User: The target is the catalytic chain of ferredoxin-thioredoxin reductase from Synechocystis sp. The site spans helices and loops that mix hydrophobic and acidic side chains. The binder is an antibody Fv with heavy (HC) and light (LC) chains.

Target sequence: MTSSDTQNNKTLAAMKNFAEQYAKRTDTYFCSDLSVTAVVIEGLARHKEELGSPLCPCRHYEDKEAEVKNTFWNCPCVPMRERKECHCMLFLTPDNDFAGDAQDIPMETLEEVKASMA

Starting Fv: VH: EVQLVQSGAEVKKPGASVKVSCKASGYNSLGGIIHWVRQAPGQGLEWIGGIVPMFDVTIYRRKFQGRVTMTADTSTSTVYMELSSLRSEDTAVYYCARLGKKSKNYWGQGTLVTVSS VL: DVQVTQSPSSLSASVGDRVTITCRSSQSVSRNDPTNSLSWYLHKPGKAPQLLIYEFSNRASGVPDRFSGSGSGTDFTLTISSLQPEDFATYYCMQKYLLTRTFGQGTKVEIK

This is the structural model for those sequences.
């Protein structure tokens, strides 16, 4: 395990814990396919490492540092806080067709999905 | 309600490429994974690969690695599958799909690709 | 890549028969692993595949009680307890592993 991998795993665990706590607090659920959830959490961790904040990974930005300072798309983004609207499918209301039953995801699942991505 | 609408049938010669489109509509239409599955005449279903459009992450079955490219255009809610160096055995109906659990599976109508000399 | 082998390739049966189809994975599948699951699909020509069983043994919405899934490790079974006229179709197992999907080659169930 390299130094970069060790730091990323600490950040990945932090984003996992945030997502689990926030889902429980807001009565939202992860996707029925937890591999999708893992992809999103990995994206949050990458942005947290690169930018210092968990900027939403599911949007194109012309200037990510400006968007971090703006805060609107920092997870949990304003649409999620105000309307429970998550474009990444990380936090889904129970009536969403893609909502699963889980509000937890094993760390091993995150690591396996991350390793499987090209 | 999620809908997946695919482009029309194609006839190609061996060695050519084909690009099939799949337009998604509905809430979270490009969220999660969009899969591509084909069925050749008299054969079973065969998974080709998938794309996570919001992250532009692709995973291909090893058999197709090097010949298949999946892309997404989020502005038009459309994903694409391009298969190159076509052979006669690539003749099949190609489907895009969202493969969930319970009853949350959505399939496009299929696109017939015929490869013949 | 995960390999999934389905057997038999085809079978002939009569209405009322008990039908058993098996599926073997090249890797052991734990029911405790959320990155790994096995499903069963029914497919008729001209229609989209229909999900029958998800996550090893759960019947999808609207699927009759005569369909059941079982198995663990590398070996999984779909059982149709009393075959009905609408059940003549091709059946597939499908393994989900991380971001990938693998279909078995299919089992065609034909009227005898």
């Amino acid at each position: 395990m390299t130094s970069s991998d060790t730091q990323n795993n600490k950040t990945l665990a932090a984003m996992k814990n945030f997502a689990e706590q926030y889902a429980k607090r807001t009565d939202t659920y992860f996707c029925s396919d937890l591999s999708v959830t893992a992809v999103v959490i990995e994206g949050l961790a990458r942005h947290k490492e690169e930018l210092g904040s968990p900027l939403c990974p599911c949007r194109h930005y012309e200037d990510k540092e400006a968007e971090v300072k703006n805060t609107f798309w920092n997870c949990p983004c304003v649409p999620m806080r105000e309307r429970k609207e998550c474009h990444c499918m990380l936090f889904l209301t129970p009536d969403n067709d893609f909502a699963g039953d889980a509000q937890d995801i094993p760390m091993e699942t995150l690591e396996e999905v991350k390793a499987s991505m090209a | 309600e999620v809908q997946l609408v695919q482009s029309g049938a194609e006839v190609k010669k061996p060695g050519a490429s084909v690009k099939v489109s799949c337009k998604a509509s509905g809430y979270n239409s490009l969220g999660g994974i969009i899969h591509w599955v084909r069925q050749a005449p008299g054969q079973g279903l065969e998974w080709i690969g998938g794309i996570v459009p919001m992250f532009d992450v692709t995973i291909y079955r090893r058999k197709f690695q090097g010949r298949v490219t999946m892309t997404a255009d989020t502005s038009t809610s459309t994903v694409y599958m391009e298969l190159s160096s076509l052979r006669s055995e690539d003749t099949a109906v190609y489907y895009c799909a969202r493969l969930g659990k319970k009853s949350k599976n959505y399939w496009g109508q299929g696109t017939l690709v015929t490869v013949s000399s | 890549d995960v390999q999934v082998t389905q057997s038999p390739s085809s079978l002939s049966a009569s209405v009322g028969d008990r039908v058993t189809i098996t599926c073997r994975s090249s890797q052991s599948v734990s029911r405790n692993d959320p990155t790994n699951s096995l499903s069963w699909y029914l497919h008729k020509p001209g229609k989209a595949p229909q999900l029958l069983i998800y996550e090893f043994s759960n019947r999808a919405s609207g699927v009759p009680d005569r369909f059941s899934g079982s198995g663990s490790g590398t070996d999984f079974t779909l059982t149709i307890s009393s075959l009905q006229p609408e059940d003549f179709a091709t059946y597939y197992c499908m393994q989900k592993y991380l971001l990938t999907r693998t279909f078995g080659q299919g089992t065609k169930v034909e009227i005898k």

How should I read the comparisons?

Reply: All structures and outcomes here come from computation, with no measured affinity behind them. Each design is compared with the current lead, the best so far. Numbering runs sequentially along each chain, and antibody residues carry HC or LC.

User: LC Thr35, in CDR-L1, rests against target Thr109. What does LC p.Thr35Asn do?

Reply: It is expected to enhance affinity slightly, and this design becomes the current lead. The asparagine still lies against target Thr109 and now hydrogen-bonds to both Thr109 and Glu112. Its amide probably suits this polar stretch of helix better.

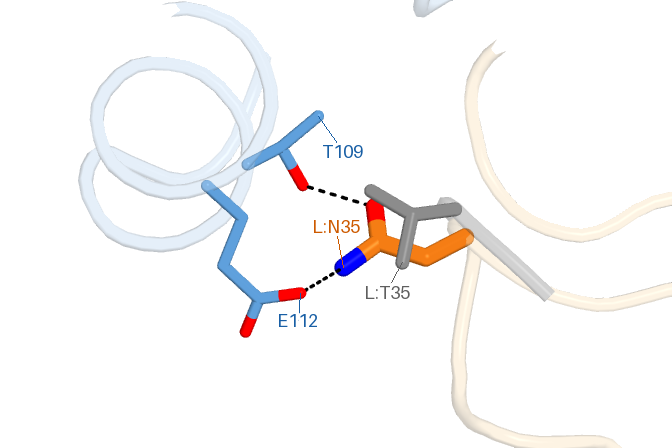
LC p.Thr35Asn is shown near target Thr109 and Glu112, with the old side chain gray, the new one orange and target residues blue. The close-ups each come from a single predicted structure, whose polar contacts are dashed; the text follows the consensus of the predictions, so the two can differ.

User: HC Gly31, in CDR-H1, only grazes target His87 and Met89. What about HC p.Gly31Phe?

Reply: A large reduction in affinity is expected, so glycine stays. The ring reaches target Cys31, Val36, Met89 and Phe98, but HC Asn28 loses its hydrogen bond to the target Cys86 backbone, and HC Met54 leaves target Cys58. The added bulk may push neighbors out of place.

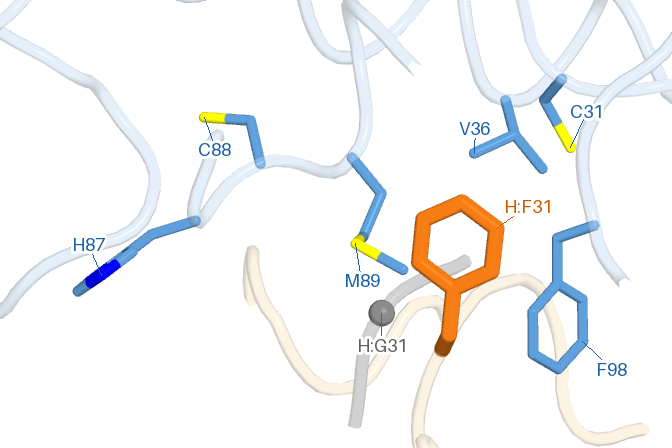
HC p.Gly31Phe is shown with target Cys31, Val36, His87, Met89 and Phe98.

User: LC Asn35 bonds to target Thr109 and Glu112 and packs against the former. How does LC p.Asn35Ser fare?

Reply: It probably reduces predicted affinity, and the current lead stands. Serine bonds to the same partners but gives up the packing against target Thr109. It may be too small to fit as snugly.

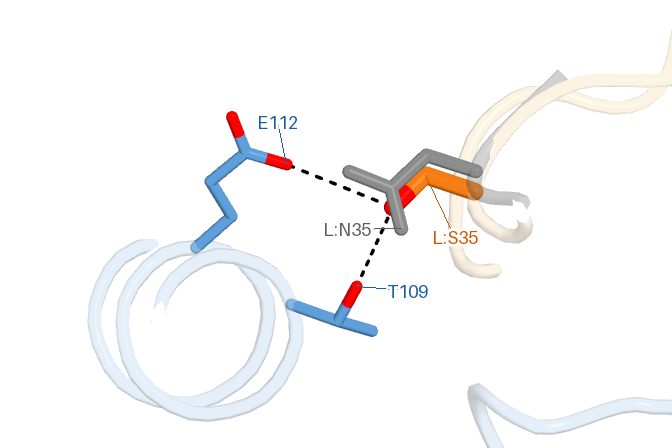
LC p.Asn35Ser appears beside target Thr109 and Glu112.

User: HC Lys104, in CDR-H3, lies against target Asp97 in a salt bridge. What follows from HC p.Lys104His?

Reply: The substitution is expected to reduce affinity and is not kept. Histidine touches target Asp97 and bonds to its backbone, but the salt bridge goes, as does the hydrogen bond from HC Tyr106. A shorter, mostly neutral side chain seems a poorer partner for this carboxylate.

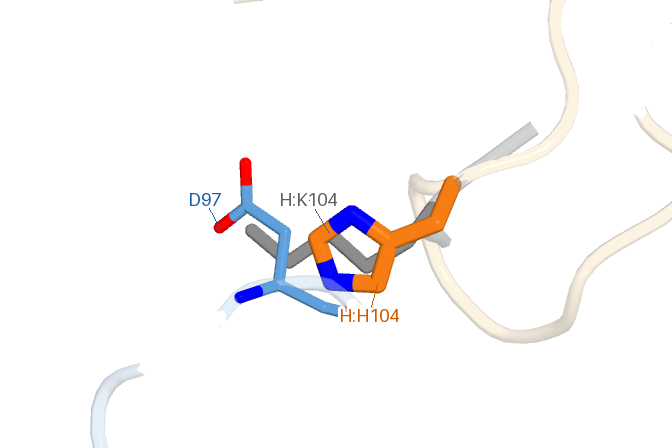
HC p.Lys104His is drawn with target Asp97.

User: HC Phe55, in CDR-H2, sits against target Val39, Val40, Pro57 and Cys58. What happens with HC p.Phe55Ala?

Reply: Affinity is expected to fall, so phenylalanine remains. Alanine makes only faint contact with target Val39, Arg46 and Pro57. A methyl group likely leaves too much of this hydrophobic patch uncovered.

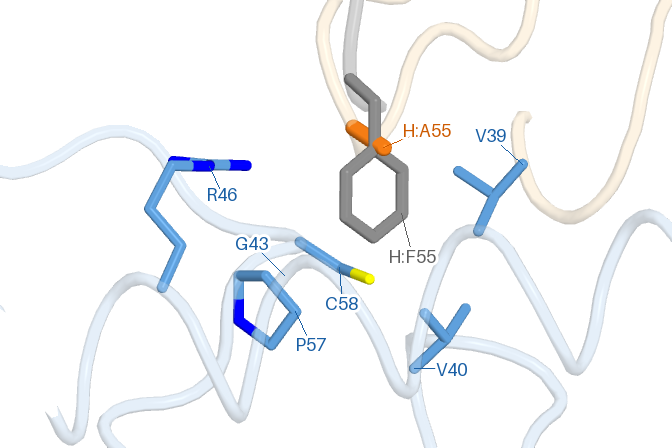
HC p.Phe55Ala is shown among target Val39, Val40, Arg46, Pro57 and Cys58.

User: HC Arg98, in CDR-H3, leans on target Phe98. And HC p.Arg98Ile?

Reply: This is expected to reduce affinity greatly, and arginine stays. Isoleucine still meets target Phe98, but HC Lys101 loses its salt bridge to target Asp101, while HC Lys104 and HC Tyr106 lose their polar links to target Asp97. Arginine may help hold the loop in position.

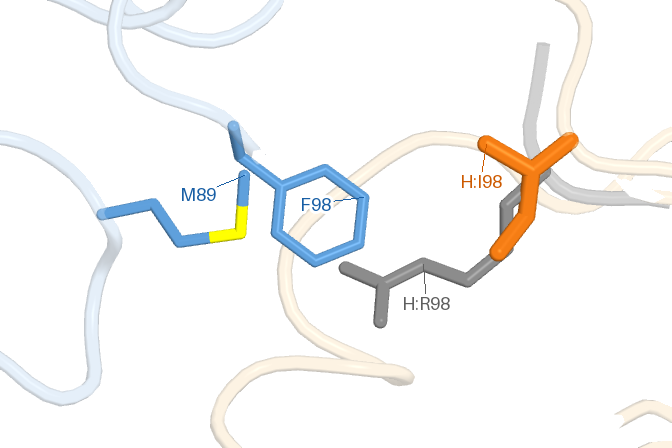
HC p.Arg98Ile appears with target Met89 and Phe98.

User: Back at HC Gly31, with its light touch on target His87 and Met89, what does HC p.Gly31Val give?

Reply: Predicted affinity drops sharply, leaving the current lead unchanged. The model finds no reliable binding arrangement, so there are no new contacts to describe. Together with the phenylalanine result, this suggests the loop needs glycine's small size or backbone freedom.

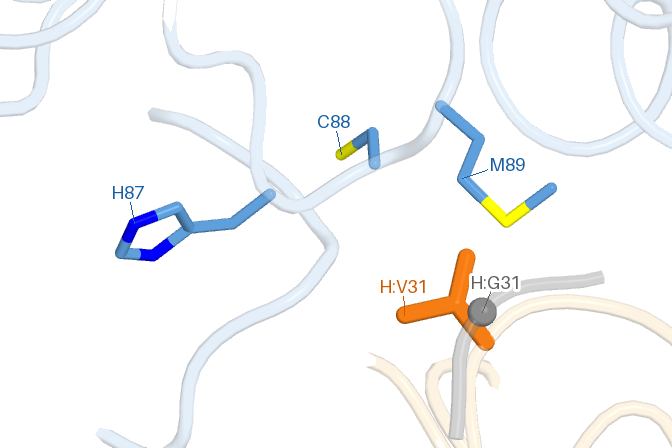
HC p.Gly31Val is drawn with target His87, Cys88 and Met89.

User: HC Val52, in CDR-H2, hardly reaches target Val39. How about HC p.Val52Trp?

Reply: Affinity is expected to stay about the same, and the substitution is not carried forward. Tryptophan presses against target Val36 and Val39, and the binding arrangement shifts. New contacts form with target Ala118, while HC Asn28 lets go of target Cys86 and Met89. The gains and losses plausibly cancel.

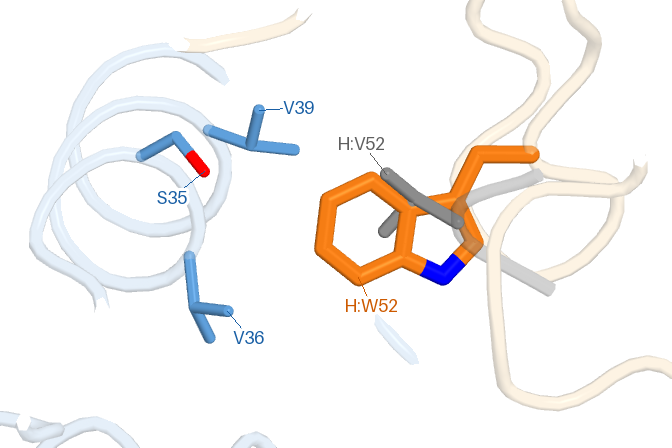
HC p.Val52Trp is shown near target Ser35, Val36 and Val39.

User: HC Asn28, in CDR-H1, bonds to the target Cys86 backbone and touches target Met89. What does HC p.Asn28Gly do?

Reply: It is expected to reduce affinity by a wide margin, so asparagine is retained. Glycine merely brushes target Met89 and has no side chain to make the hydrogen bond. The amide probably anchors this loop to the target.

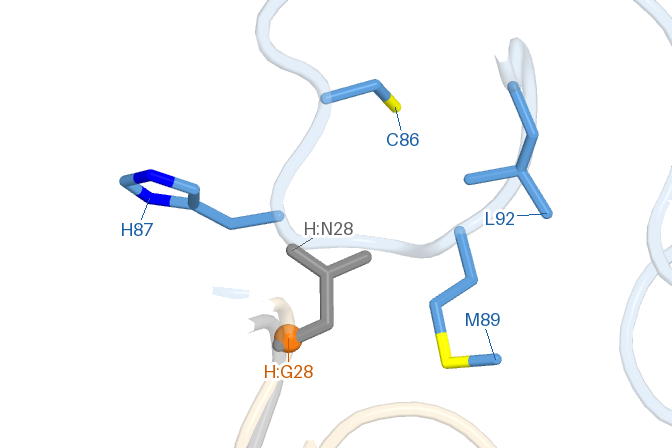
HC p.Asn28Gly appears with target Cys86, His87, Met89 and Leu92.

User: HC Ile33, also in CDR-H1, contacts target Val36. What is predicted for HC p.Ile33Trp?

Reply: Reduced affinity is expected, and isoleucine stays. Tryptophan hydrogen-bonds to target Ser35 but loses the Val36 contact, and LC packing against target Pro106 and Thr109 also goes. The large ring may disturb how the Fv sits.

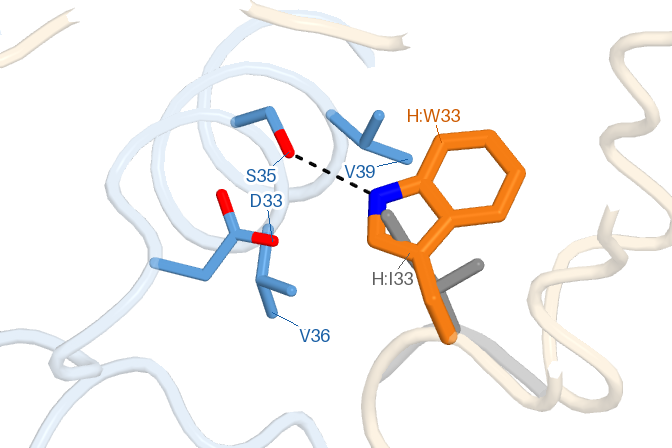
HC p.Ile33Trp is drawn with target Asp33, Ser35, Val36 and Val39.

User: What if LC Asn35, the partner of target Thr109 and Glu112, is changed by LC p.Asn35Gln?

Reply: That is expected to reduce affinity, so the current lead holds. Glutamine makes the same kinds of contact with the same partners, leaving no local explanation. Elsewhere, salt bridges rearrange and LC Glu55 approaches the like-charged target Asp101. The extra length might nudge the wider interface.

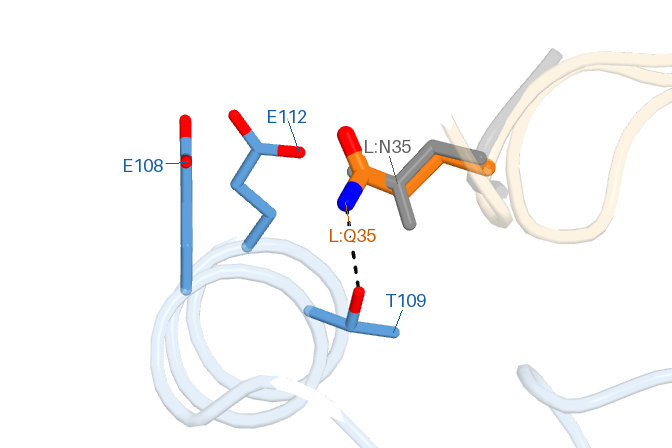
LC p.Asn35Gln is shown beside target Glu108, Thr109 and Glu112.

User: LC Leu98, in CDR-L3, lies against target Glu112, and its backbone bonds to target Ser35. How does LC p.Leu98Gly compare?

Reply: The prediction is lower affinity, and leucine remains. The backbone bond survives, but the side-chain packing disappears, along with HC salt bridges to target Asp97 and Asp101. Less buried surface and a looser loop could both contribute.

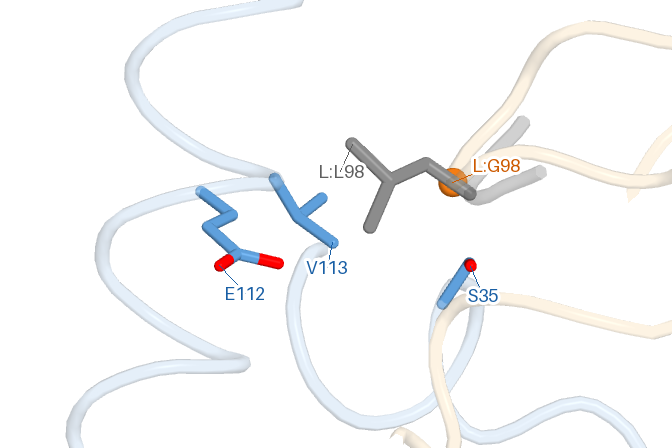
LC p.Leu98Gly appears with target Ser35, Glu112 and Val113.

User: HC Met54, in CDR-H2, touches target Cys58. What comes of HC p.Met54Leu?

Reply: It is expected to enhance affinity, and it joins LC p.Thr35Asn in the current lead. Leucine keeps the target Cys58 contact, while LC Tyr97 gains a hydrogen bond to target Glu112. The local contacts do not explain the gain, though a less flexible hydrophobic side chain may settle more readily here.

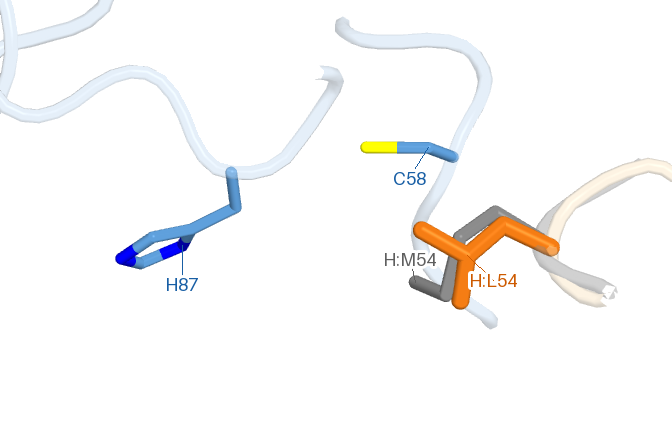
HC p.Met54Leu is drawn with target Cys58 and His87.

User: HC Lys101, in CDR-H3, meets target Ser32 and forms a salt bridge with target Asp101. And HC p.Lys101Arg?

Reply: A slight reduction in affinity is expected, so lysine stays. Arginine preserves both interactions, but LC Lys96 stops packing against target Asp33, and LC Leu98 loses its bond to target Ser35. Accommodating the broader charged group may carry a small cost elsewhere.

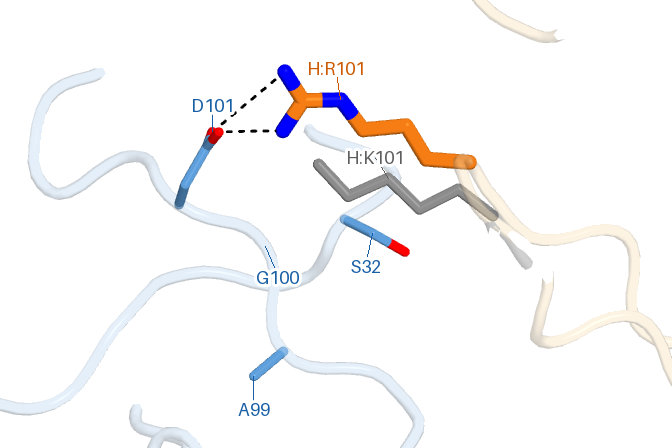
HC p.Lys101Arg is shown with target Ser32, Ala99, Gly100 and Asp101.

User: HC Phe55 covers target Val39, Val40, Pro57 and Cys58. What about HC p.Phe55Ile?

Reply: This substitution is expected to reduce affinity and is left out. Isoleucine touches the same residues, although HC links to target Asp97 and Asp101 are lost. Since alanine also falls short, the patch seems to prefer a broad aromatic ring over smaller aliphatic groups.

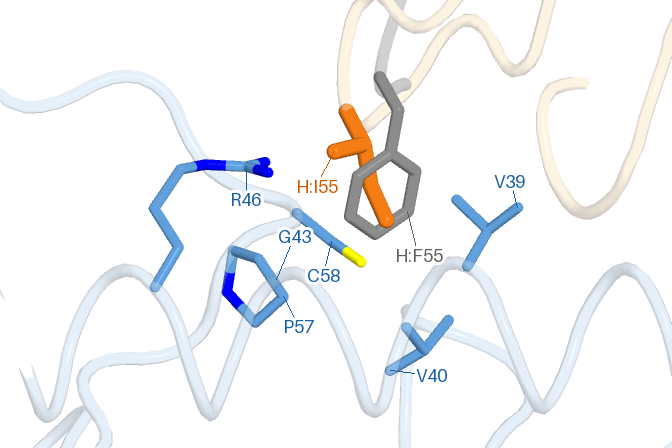
HC p.Phe55Ile appears among target Val39, Val40, Gly43, Pro57 and Cys58.

User: LC Asp33, in CDR-L1, has no consistent partner on the target. What does LC p.Asp33Asn do?

Reply: Slightly enhanced affinity is expected, making this design the current lead. Asparagine only skims target Thr109 and Glu112. Nearby, LC Pro34 regains contact with target Leu34 and LC Asn35 moves its target Thr109 bond to the backbone, while HC Lys102 pairs with target Asp101. Removing a negative charge near an acidic helix probably eases repulsion.

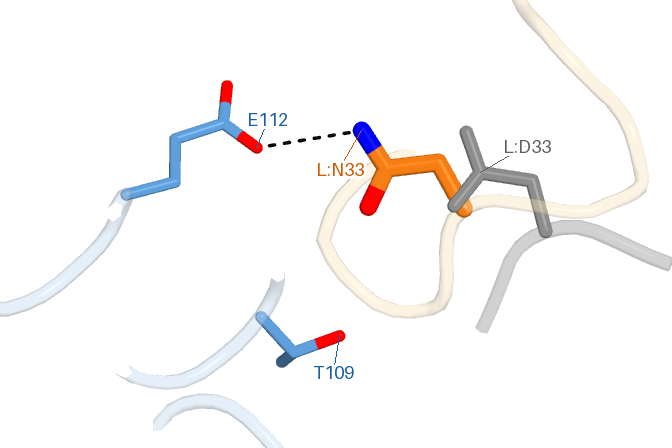
LC p.Asp33Asn is drawn near target Thr109 and Glu112.

User: Which design is best overall?

Reply: The one combining HC p.Met54Leu with LC p.Asp33Asn/p.Thr35Asn. Together, these substitutions are expected to enhance affinity greatly over the starting Fv, and the interface is modelled with confidence.

Final Fv: VH: EVQLVQSGAEVKKPGASVKVSCKASGYNSLGGIIHWVRQAPGQGLEWIGGIVPLFDVTIYRRKFQGRVTMTADTSTSTVYMELSSLRSEDTAVYYCARLGKKSKNYWGQGTLVTVSS VL: DVQVTQSPSSLSASVGDRVTITCRSSQSVSRNNPNNSLSWYLHKPGKAPQLLIYEFSNRASGVPDRFSGSGSGTDFTLTISSLQPEDFATYYCMQKYLLTRTFGQGTKVEIK

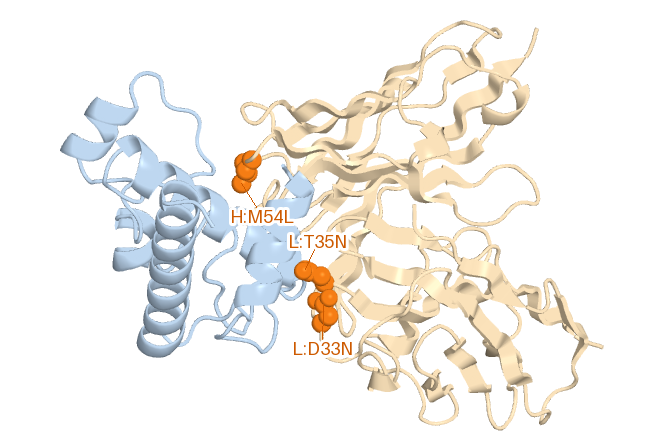
The whole final complex shows the target in pale blue and the binder in pale orange, with side chains that differ from the start as orange spheres.

User: What does this target want from a binder?

Reply: The predictions favor hydrophobic cover around target Val39, Val40, Pro57 and Cys58, from an aromatic HC Phe55 with HC Leu54 beside it. They also favor HC Asn28 bonding to the backbone of target Cys86 and His87, with glycine at HC position 31.

The target's acidic loops suit positive partners: HC Lys104 near Asp97, HC Lys101 or Lys102 near Asp101, and LC Lys96 and Arg101 at Asp33, although no design varies that LC pair. HC Arg98 and HC Tyr106 lie against target Phe98. Near target Thr109 and Glu112, the preference is for neutral asparagines at LC positions 33 and 35, with packing from LC Leu98.

The predictions argue against adding bulk at HC positions 31 and 33, shrinking HC Asn28, HC Phe55 or LC Leu98, lengthening LC Asn35, and replacing the charged HC Arg98 or HC Lys104 with a neutral residue. They favor new contacts that leave these anchors in place.